A tyrosine on an exposed strand marked this site on an acyl-CoA thioesterase from Oxalobacteraceae, offering its backbone for pairing and its ring for packing. The starting design, an 82-residue minibinder, ran its fourth strand along that edge and laid a helix beside it. All structures and binding effects here were computed, and none was tested experimentally.

Target sequence: MRVSIYRLTVEFGDCDPANIVFYPNYYRWFDAATHYLCKRAGLDWIRLCDQYGVVGMPLVESGASYRQPASFGDHLEIESSVVECARKTLRLRHLVRRGDTLLVDGFEVRVLGARHPDDPQRLHALEIPEKIRNALVEGE

Starting binder: GKIEIEVEVEKDGDNVEIRMTVDGKVEIVGKKKKDGDKDEVEVSAKLLSDDDDDDDDSFSLLYFALYYFLYKYAHLLFLSLS

Co-folded model of the target and the binder:
């Protein structure tokens, strides 16, 4: 199983006036962590587009359990992995930690989107290629 | 066009559940459950489509709906965490 750690420091602009991370920012960070995991697997944007016709990785489901808040100046580590790879969907888990403390236990369910040939504003979900499955799930 | 948002809020003692549906396409559920001095808050969002194909607007709507939900209703779920 491939695991990546995406590191960030909470900025002042990430917080509400009570000095608590504005909760939608976790989903922005999940998105960044997912792309970082893909990049570590050799699946950056250019490769996904050129080799597989992927134009996006849209969400079909996302969520989190929030256990403790984060504040300005916190050093966060987001441990991410693909915990399930179905025929057309990837389920990712994101564990947000400050040191040894788990702050947020999050997830995303994503598809690999390609454009419909008849309507470029429509996406359809690709069957996940075996090479992508192996790179994300099995690791190096 | 118009975005239709339906919201239901249920309170049972210290427990709160908020269910929001946007255009009949996206459902967000937020829950707060009190456990002694500690609350646990869960939020999830999903597309309600059963098929494998959706348009760009449906995928984008999930992101906006989740952001809107957290912006609008976070105070009902997260006050005791701060």
């Amino acid at each position: 199983m491939r695991v990546s750690i995406y590191r960030l420091t909470v900025e002042f602009g990430d917080c509400d006036p009570a000095n608590i991370v504005f909760y939608p920012n976790y989903y922005r960070w999940f998105d960044a962590a997912t792309h970082y995991l893909c990049k570590r697997a050799g699946l950056d944007w250019i490769r996904l587009c050129d080799q597989y016709g992927v134009v996006g990785m849209p969400l079909v489901e996302s969520g989190a359990s929030y256990r403790q808040p984060a504040s300005f100046g916190d050093h966060l580590e987001i441990e991410s992995s693909v915990v399930e790879c179905a025929r057309k969907t990837l389920r990712l888990r994101h564990l947000v930690r400050r040191g040894d403390t788990l702050l947020v236990d999050g997830f995303e369910v994503r598809v690999l989107g390609a454009r419909h040939p008849d309507d470029p504003q429509r996406l359809h979900a690709l069957e996940i290629p075996e090479k992508i499955r192996n790179a994300l799930v099995e690791g190096e | 066009g118009k975005i239709e948002i339906e919201v239901e809020v249920e309170k049972d003692g210290d427990n709160v559940e908020i269910r929001m549906t946007v255009d009949g396409k996206v459902e967000i559920v937020g829950k707060k459950k009190k456990d002694g001095d500690k609350d646990e808050v869960e939020v999830s969002a999903k597309l309600l489509s059963d098929d494998d194909d959706d348009d760009d607007d449906s995928f984008s709507l999930l992101y906006f709906a989740l952001y809107y939900f957290l912006y609008k209703y976070a105070h009902l779920l997260f006050l005791s965490l701060s």

The first mutant put phenylalanine in place of binder Leu47 and histidine in place of Leu70. Per the model, binding moved sharply downward from the start, which remained the incumbent, or best design so far. Phe47 kept the strand pairing with target Val60, while His70, on the helix, traded target Tyr27 for Phe22. A polar ring may have suited this aromatic patch poorly.

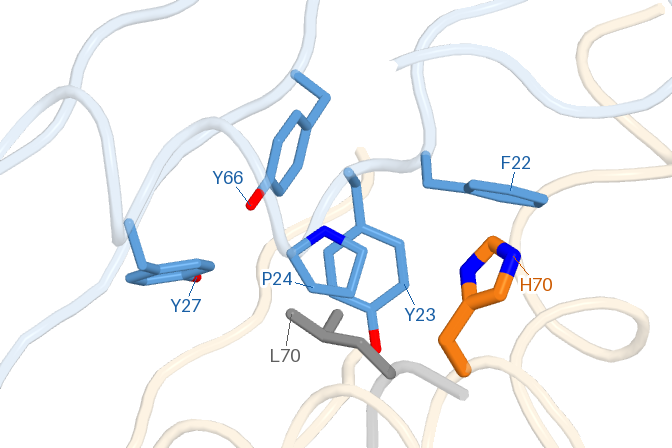
Histidine (orange) in place of binder Leu70 (gray), with target Phe22, Tyr23, Pro24 and Tyr27 (blue). Only one of the repeated predictions is pictured each time, with dashes for its possible hydrogen bonds; the description keeps to bonds found in a majority of the models.

Phenylalanine in place of binder Val43, with tyrosine in place of Ala45, greatly weakened predicted binding. Both rings reached from the strand to target Tyr27, while the binder's helix lost contacts with target Pro24, Tyr27 and Val60, suggesting that the added bulk crowded it.

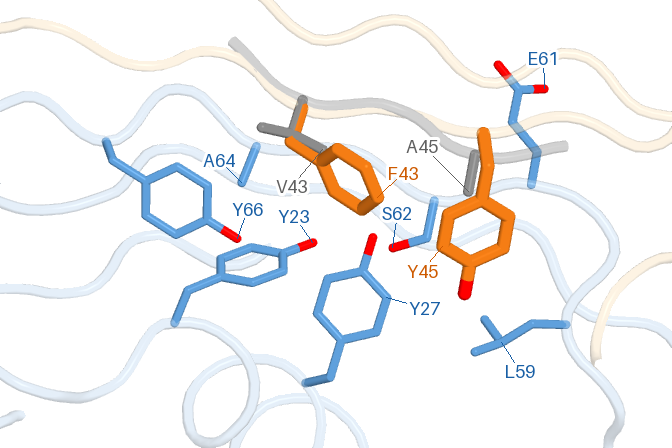
Phenylalanine and tyrosine in place of binder Val43 and Ala45, with target Tyr23, Tyr27 and Ser62.

With methionine in place of binder Val41 and leucine in place of Phe59, modeled binding was inferior to the incumbent's. Met41 added target Tyr23, but the leucine lost target Val60 and Val111, perhaps being too small to span that hydrophobic patch. Binder Phe78 also left target Tyr66.

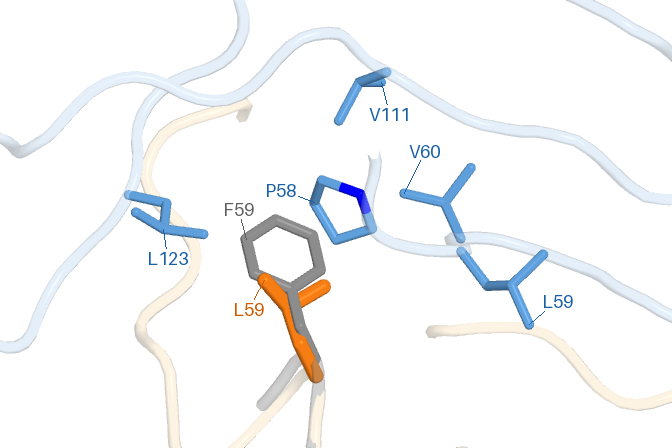
Leucine in place of binder Phe59, with target Pro58, Val60, Val111 and Leu123.

For phenylalanine in place of binder Leu47 and proline in place of Asp52, computed affinity declined. Phe47 kept leucine's contacts, whereas the loop proline gave up salt bridges to target Arg87 and Lys88, making lost charge pairing a plausible cause.

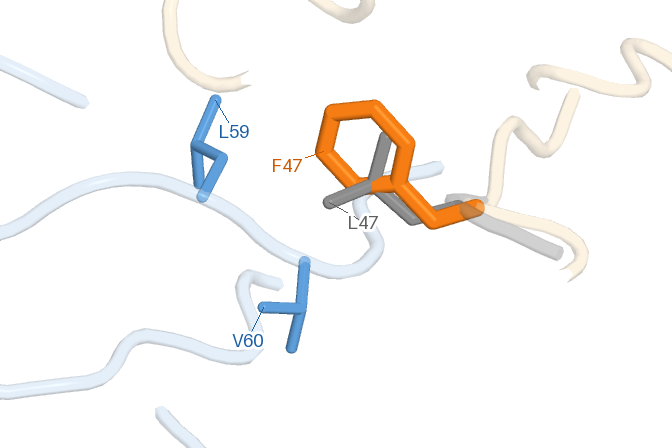
Phenylalanine in place of binder Leu47, with target Leu59 and Val60.

Serine in place of binder Leu66 and methionine in place of Phe78 seemed to hurt predicted binding badly. The original helix residues had rested against target tyrosines, the leucine on Tyr27 and the phenylalanine on Tyr23 and Tyr66. Neither the small serine nor the flexible methionine held a lasting contact.

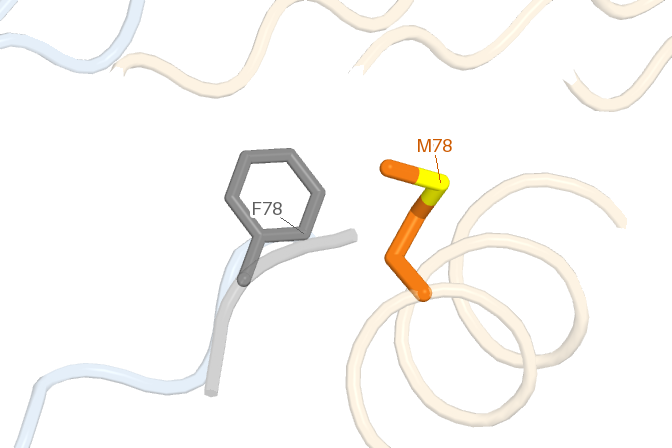
Methionine in place of binder Phe78, with the old binder overlaid on the new pose and no target residue near enough to draw.

After isoleucine in place of binder Leu47 and phenylalanine in place of Tyr63, modeled binding moved downward. Ile47 still paired with target Val60, and the helix ring, now lacking its hydroxyl, shifted from target Leu59 to Tyr27. These contacts did not clearly explain the loss.

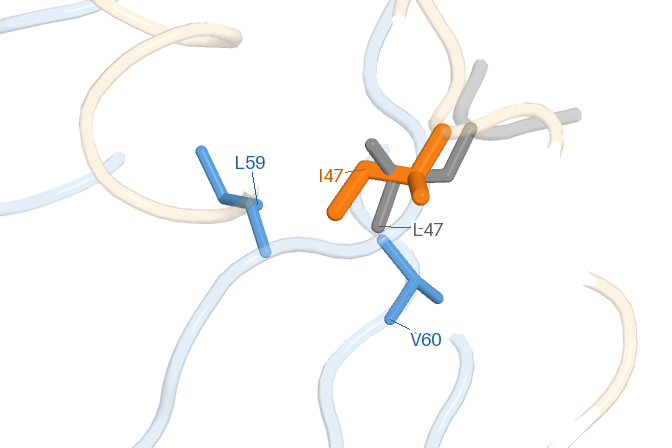
Isoleucine in place of binder Leu47, with target Leu59 and Val60.

Alanine in place of binder Leu62, with phenylalanine in place of Leu81, weakened computed binding substantially. Alanine no longer reached target Leu59 and Val60. Phe81 found target Gln68 and Pro69 at the helix's end, apparently too little to offset the lost hydrophobic cover.

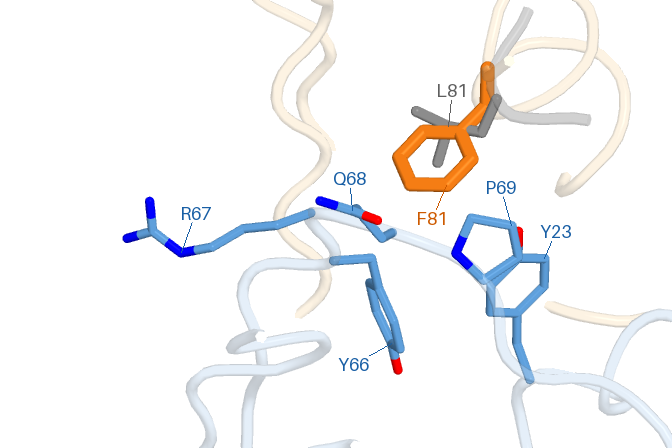
Phenylalanine in place of binder Leu81, with target Tyr66, Arg67, Gln68 and Pro69.

The mutant with leucine in place of both binder Lys46 and Tyr67 was predicted to bind less well than the incumbent. The leucines still touched target Glu61 and Pro24, respectively. Removing a positive charge beside the glutamate may have mattered, though the contacts left the cause open.

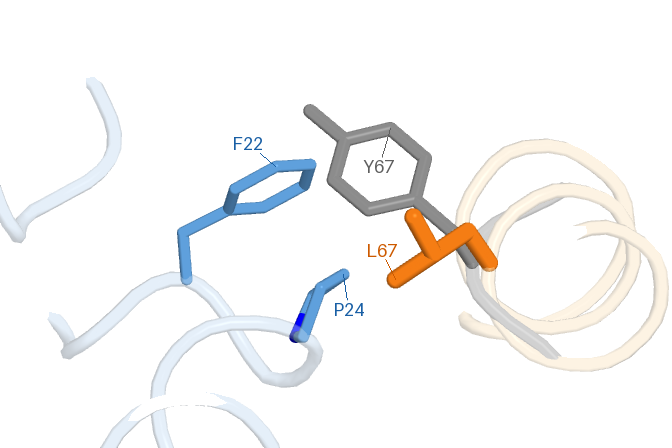
Leucine in place of binder Tyr67, with target Phe22 and Pro24.

For glutamine in place of binder Asp54 and tyrosine in place of Phe59, predicted affinity improved, and both changes were carried forward. Gln54 made a backbone hydrogen bond with target Leu123, which the aspartate had only grazed, and binder Asp52 and Asp53 gained hydrogen bonds to target Ala125 and His124. Binder Tyr59 lost target Val60 but kept Pro58, Val111 and Leu123. The new stretch of backbone pairing probably contributed.

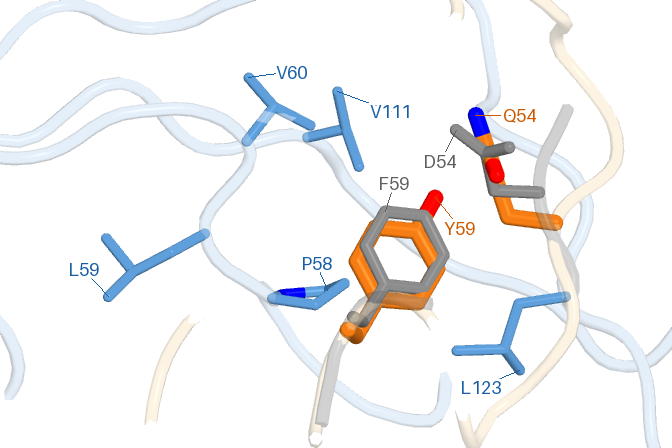
Tyrosine and glutamine in place of binder Phe59 and Asp54, with target Pro58, Val111 and Leu123.

Threonine in place of binder Asp39 and asparagine in place of Ser82 seemed to help in the model, and this mutant became the incumbent. Neither original residue had engaged the target consistently. Thr39 brushed target Arg67, while the terminal Asn82 lay against target Ile20 and hydrogen-bonded to Tyr23, plausibly aided by its longer polar side chain.

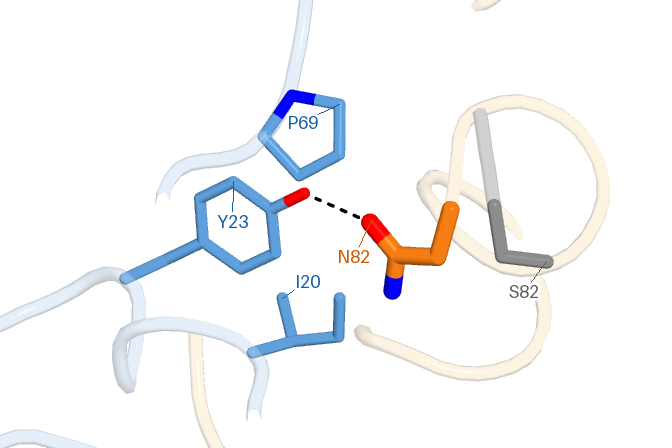
Asparagine in place of binder Ser82, with target Ile20, Tyr23 and Pro69.

With arginine in place of binder Leu70 and leucine in place of Phe78, modeled binding moved steeply downward. Arg70 gained a salt bridge to target Asp16 but left Tyr27, and binder Leu78 lost the packing against target Tyr23 and Tyr66. The charge pair apparently could not replace hydrophobic contact.

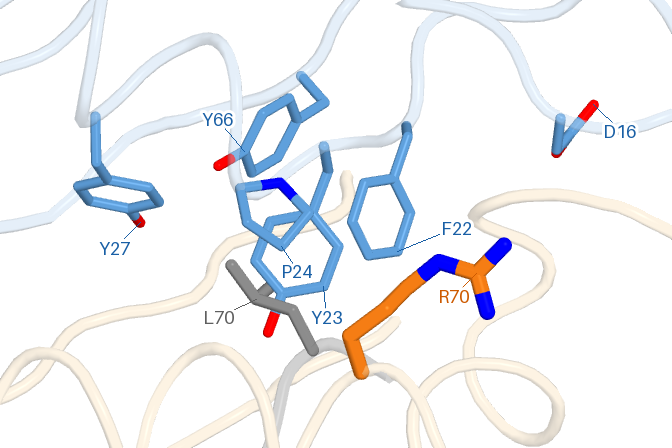
Arginine in place of binder Leu70, with target Asp16, Phe22, Tyr23, Pro24 and Tyr27.

Threonine in place of binder Ser44, with aspartate in place of Gln54, weakened predicted binding. Thr44 kept serine's glancing contacts, but restoring the aspartate came with the loss of backbone bonds to target Leu123 and, from binder Asp56, to target Gln121. That unpairing was the likelier cause.

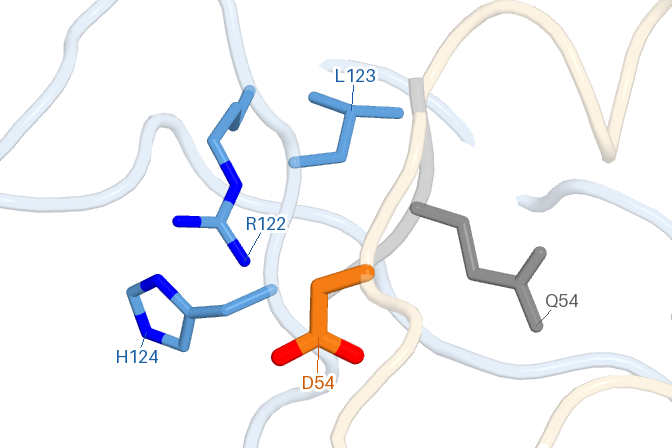
Aspartate in place of binder Gln54, with target Arg122, Leu123 and His124.

Set against the incumbent, aspartate in place of binder Thr39 and methionine in place of Val43 gave inferior computed binding. Asp39 lost the light touch on target Arg67, and binder Met43 moved from target Tyr66 to Tyr27. As with phenylalanine there, the helix lost contacts, this time at Leu81, again suggesting crowding.

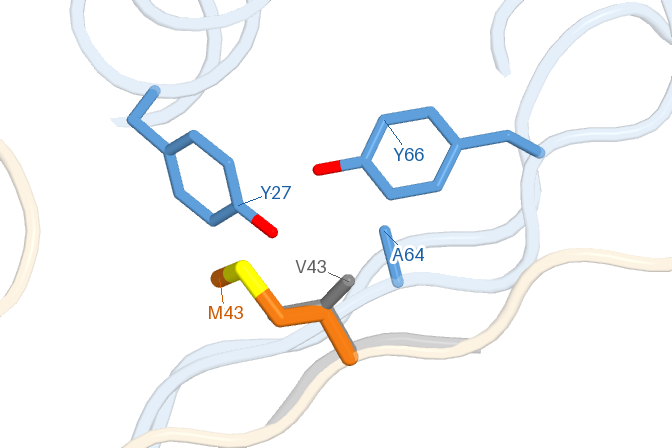
Methionine in place of binder Val43, with target Tyr27, Ala64 and Tyr66.

For phenylalanine in place of binder Asp56 and asparagine in place of Ala74, expected affinity improved, and both were kept. Phe56 exchanged a salt bridge with target Arg115 for packing against Leu123, a hydrophobic match that may have been worth more. Binder Asn74 only skimmed target Tyr23. Elsewhere, binder Glu40 gained a salt bridge to target Arg67, and binder Tyr67 a hydrogen bond to the backbone of target Pro24.

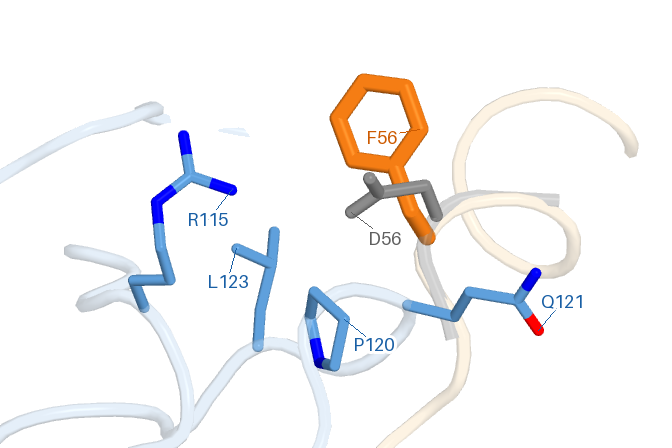
Phenylalanine in place of binder Asp56, with target Arg115, Gln121 and Leu123.

Leucine in place of binder Lys33 and arginine in place of Lys46 seemed to do little to predicted binding, so the incumbent stayed. Position 33 lay off the interface, and arginine preserved both the positive charge and the contact with target Glu61.

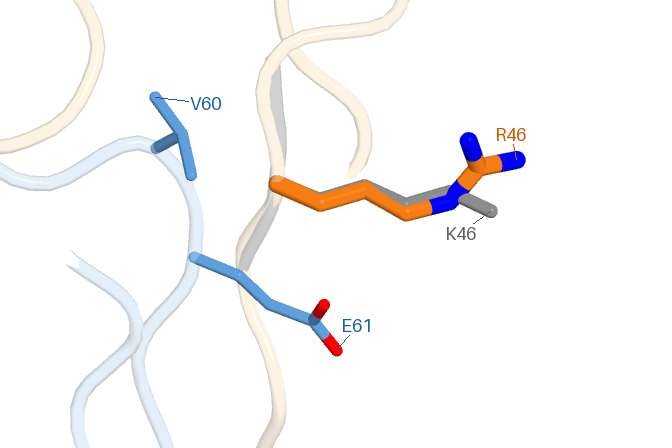
Arginine in place of binder Lys46, with target Val60 and Glu61.

After asparagine in place of binder Leu66 and valine in place of Leu81, modeled binding moved downward. Asn66 stayed on target Tyr27 and added a hydrogen bond to Ser62. The shorter valine lost target Tyr66 and Arg67, however, and binder Asn82 lost its bond to target Tyr23, suggesting a loosened helix end.

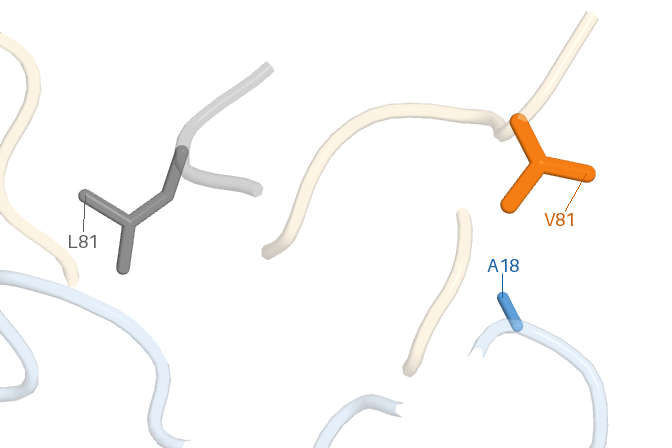
Valine in place of binder Leu81, with the old binder overlaid on the new pose and target Ala18 drawn.

Aspartate in place of binder Lys38, with valine in place of Ser44, had no clear effect on computed binding and was not kept. Position 38 stayed out of contact. Val44 settled against target Glu61 and Phe107, perhaps offset by binder Glu42 leaving target Ser65 and binder Tyr67 losing its hydrogen bond.

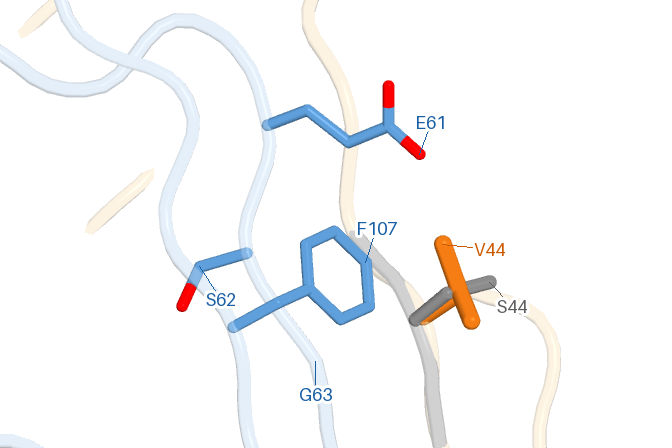
Valine in place of binder Ser44, with target Glu61, Ser62, Gly63 and Phe107.

With valine in place of binder Ser44 and arginine in place of Tyr63, predicted binding was much like that of the incumbent, which stayed. Val44 again met target Glu61 and Phe107, with the same losses elsewhere. The tyrosine had only grazed target Leu59, and the arginine sat near the like-charged target Arg110 without evident net cost.

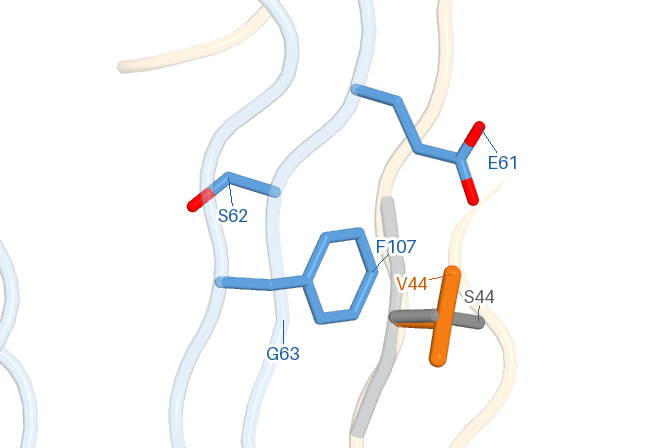
Valine in place of binder Ser44, beside target Glu61 and Phe107.

The best design overall was the mutant that introduced Phe56 and Asn74, having inherited Thr39, Gln54, Tyr59 and Asn82. It was predicted to bind far better than the start, with a confidently modeled interface.

Final binder: GKIEIEVEVEKDGDNVEIRMTVDGKVEIVGKKKKDGDKTEVEVSAKLLSDDDDQDFDSYSLLYFALYYFLYKYNHLLFLSLN

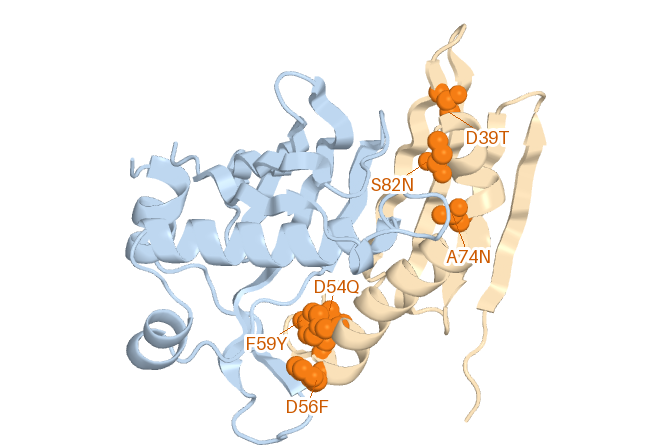
The final complex, with the target pale blue, the binder pale orange and side chains that differ from the start as orange spheres.

The predictions favored a binder strand pairing through Val41, Val43, Ala45 and Leu47 with the target edge from Val60 to Tyr66, and further backbone pairing through binder Asp52, Gln54 and Phe56 with target Ala125, Leu123 and Gln121. On the binder's helix, they favored aromatic rings at 56 and 59 around target Leu123, leucines at 62, 66, 70 and 81, tyrosine at 67, and phenylalanine at 78 against target Tyr23 and Tyr66. At the rim, binder Glu40 and Asp52 met basic residues, a basic side chain at 46 met a glutamate, and Asn82 supplied a hydrogen bond.

Because changes came in pairs, each preference remained an inference. The predictions argued against bulk at binder 43 and 45, polar or charged residues at 70, aspartate at 54, proline at 52, and smaller side chains at 59, 62, 78 or 81.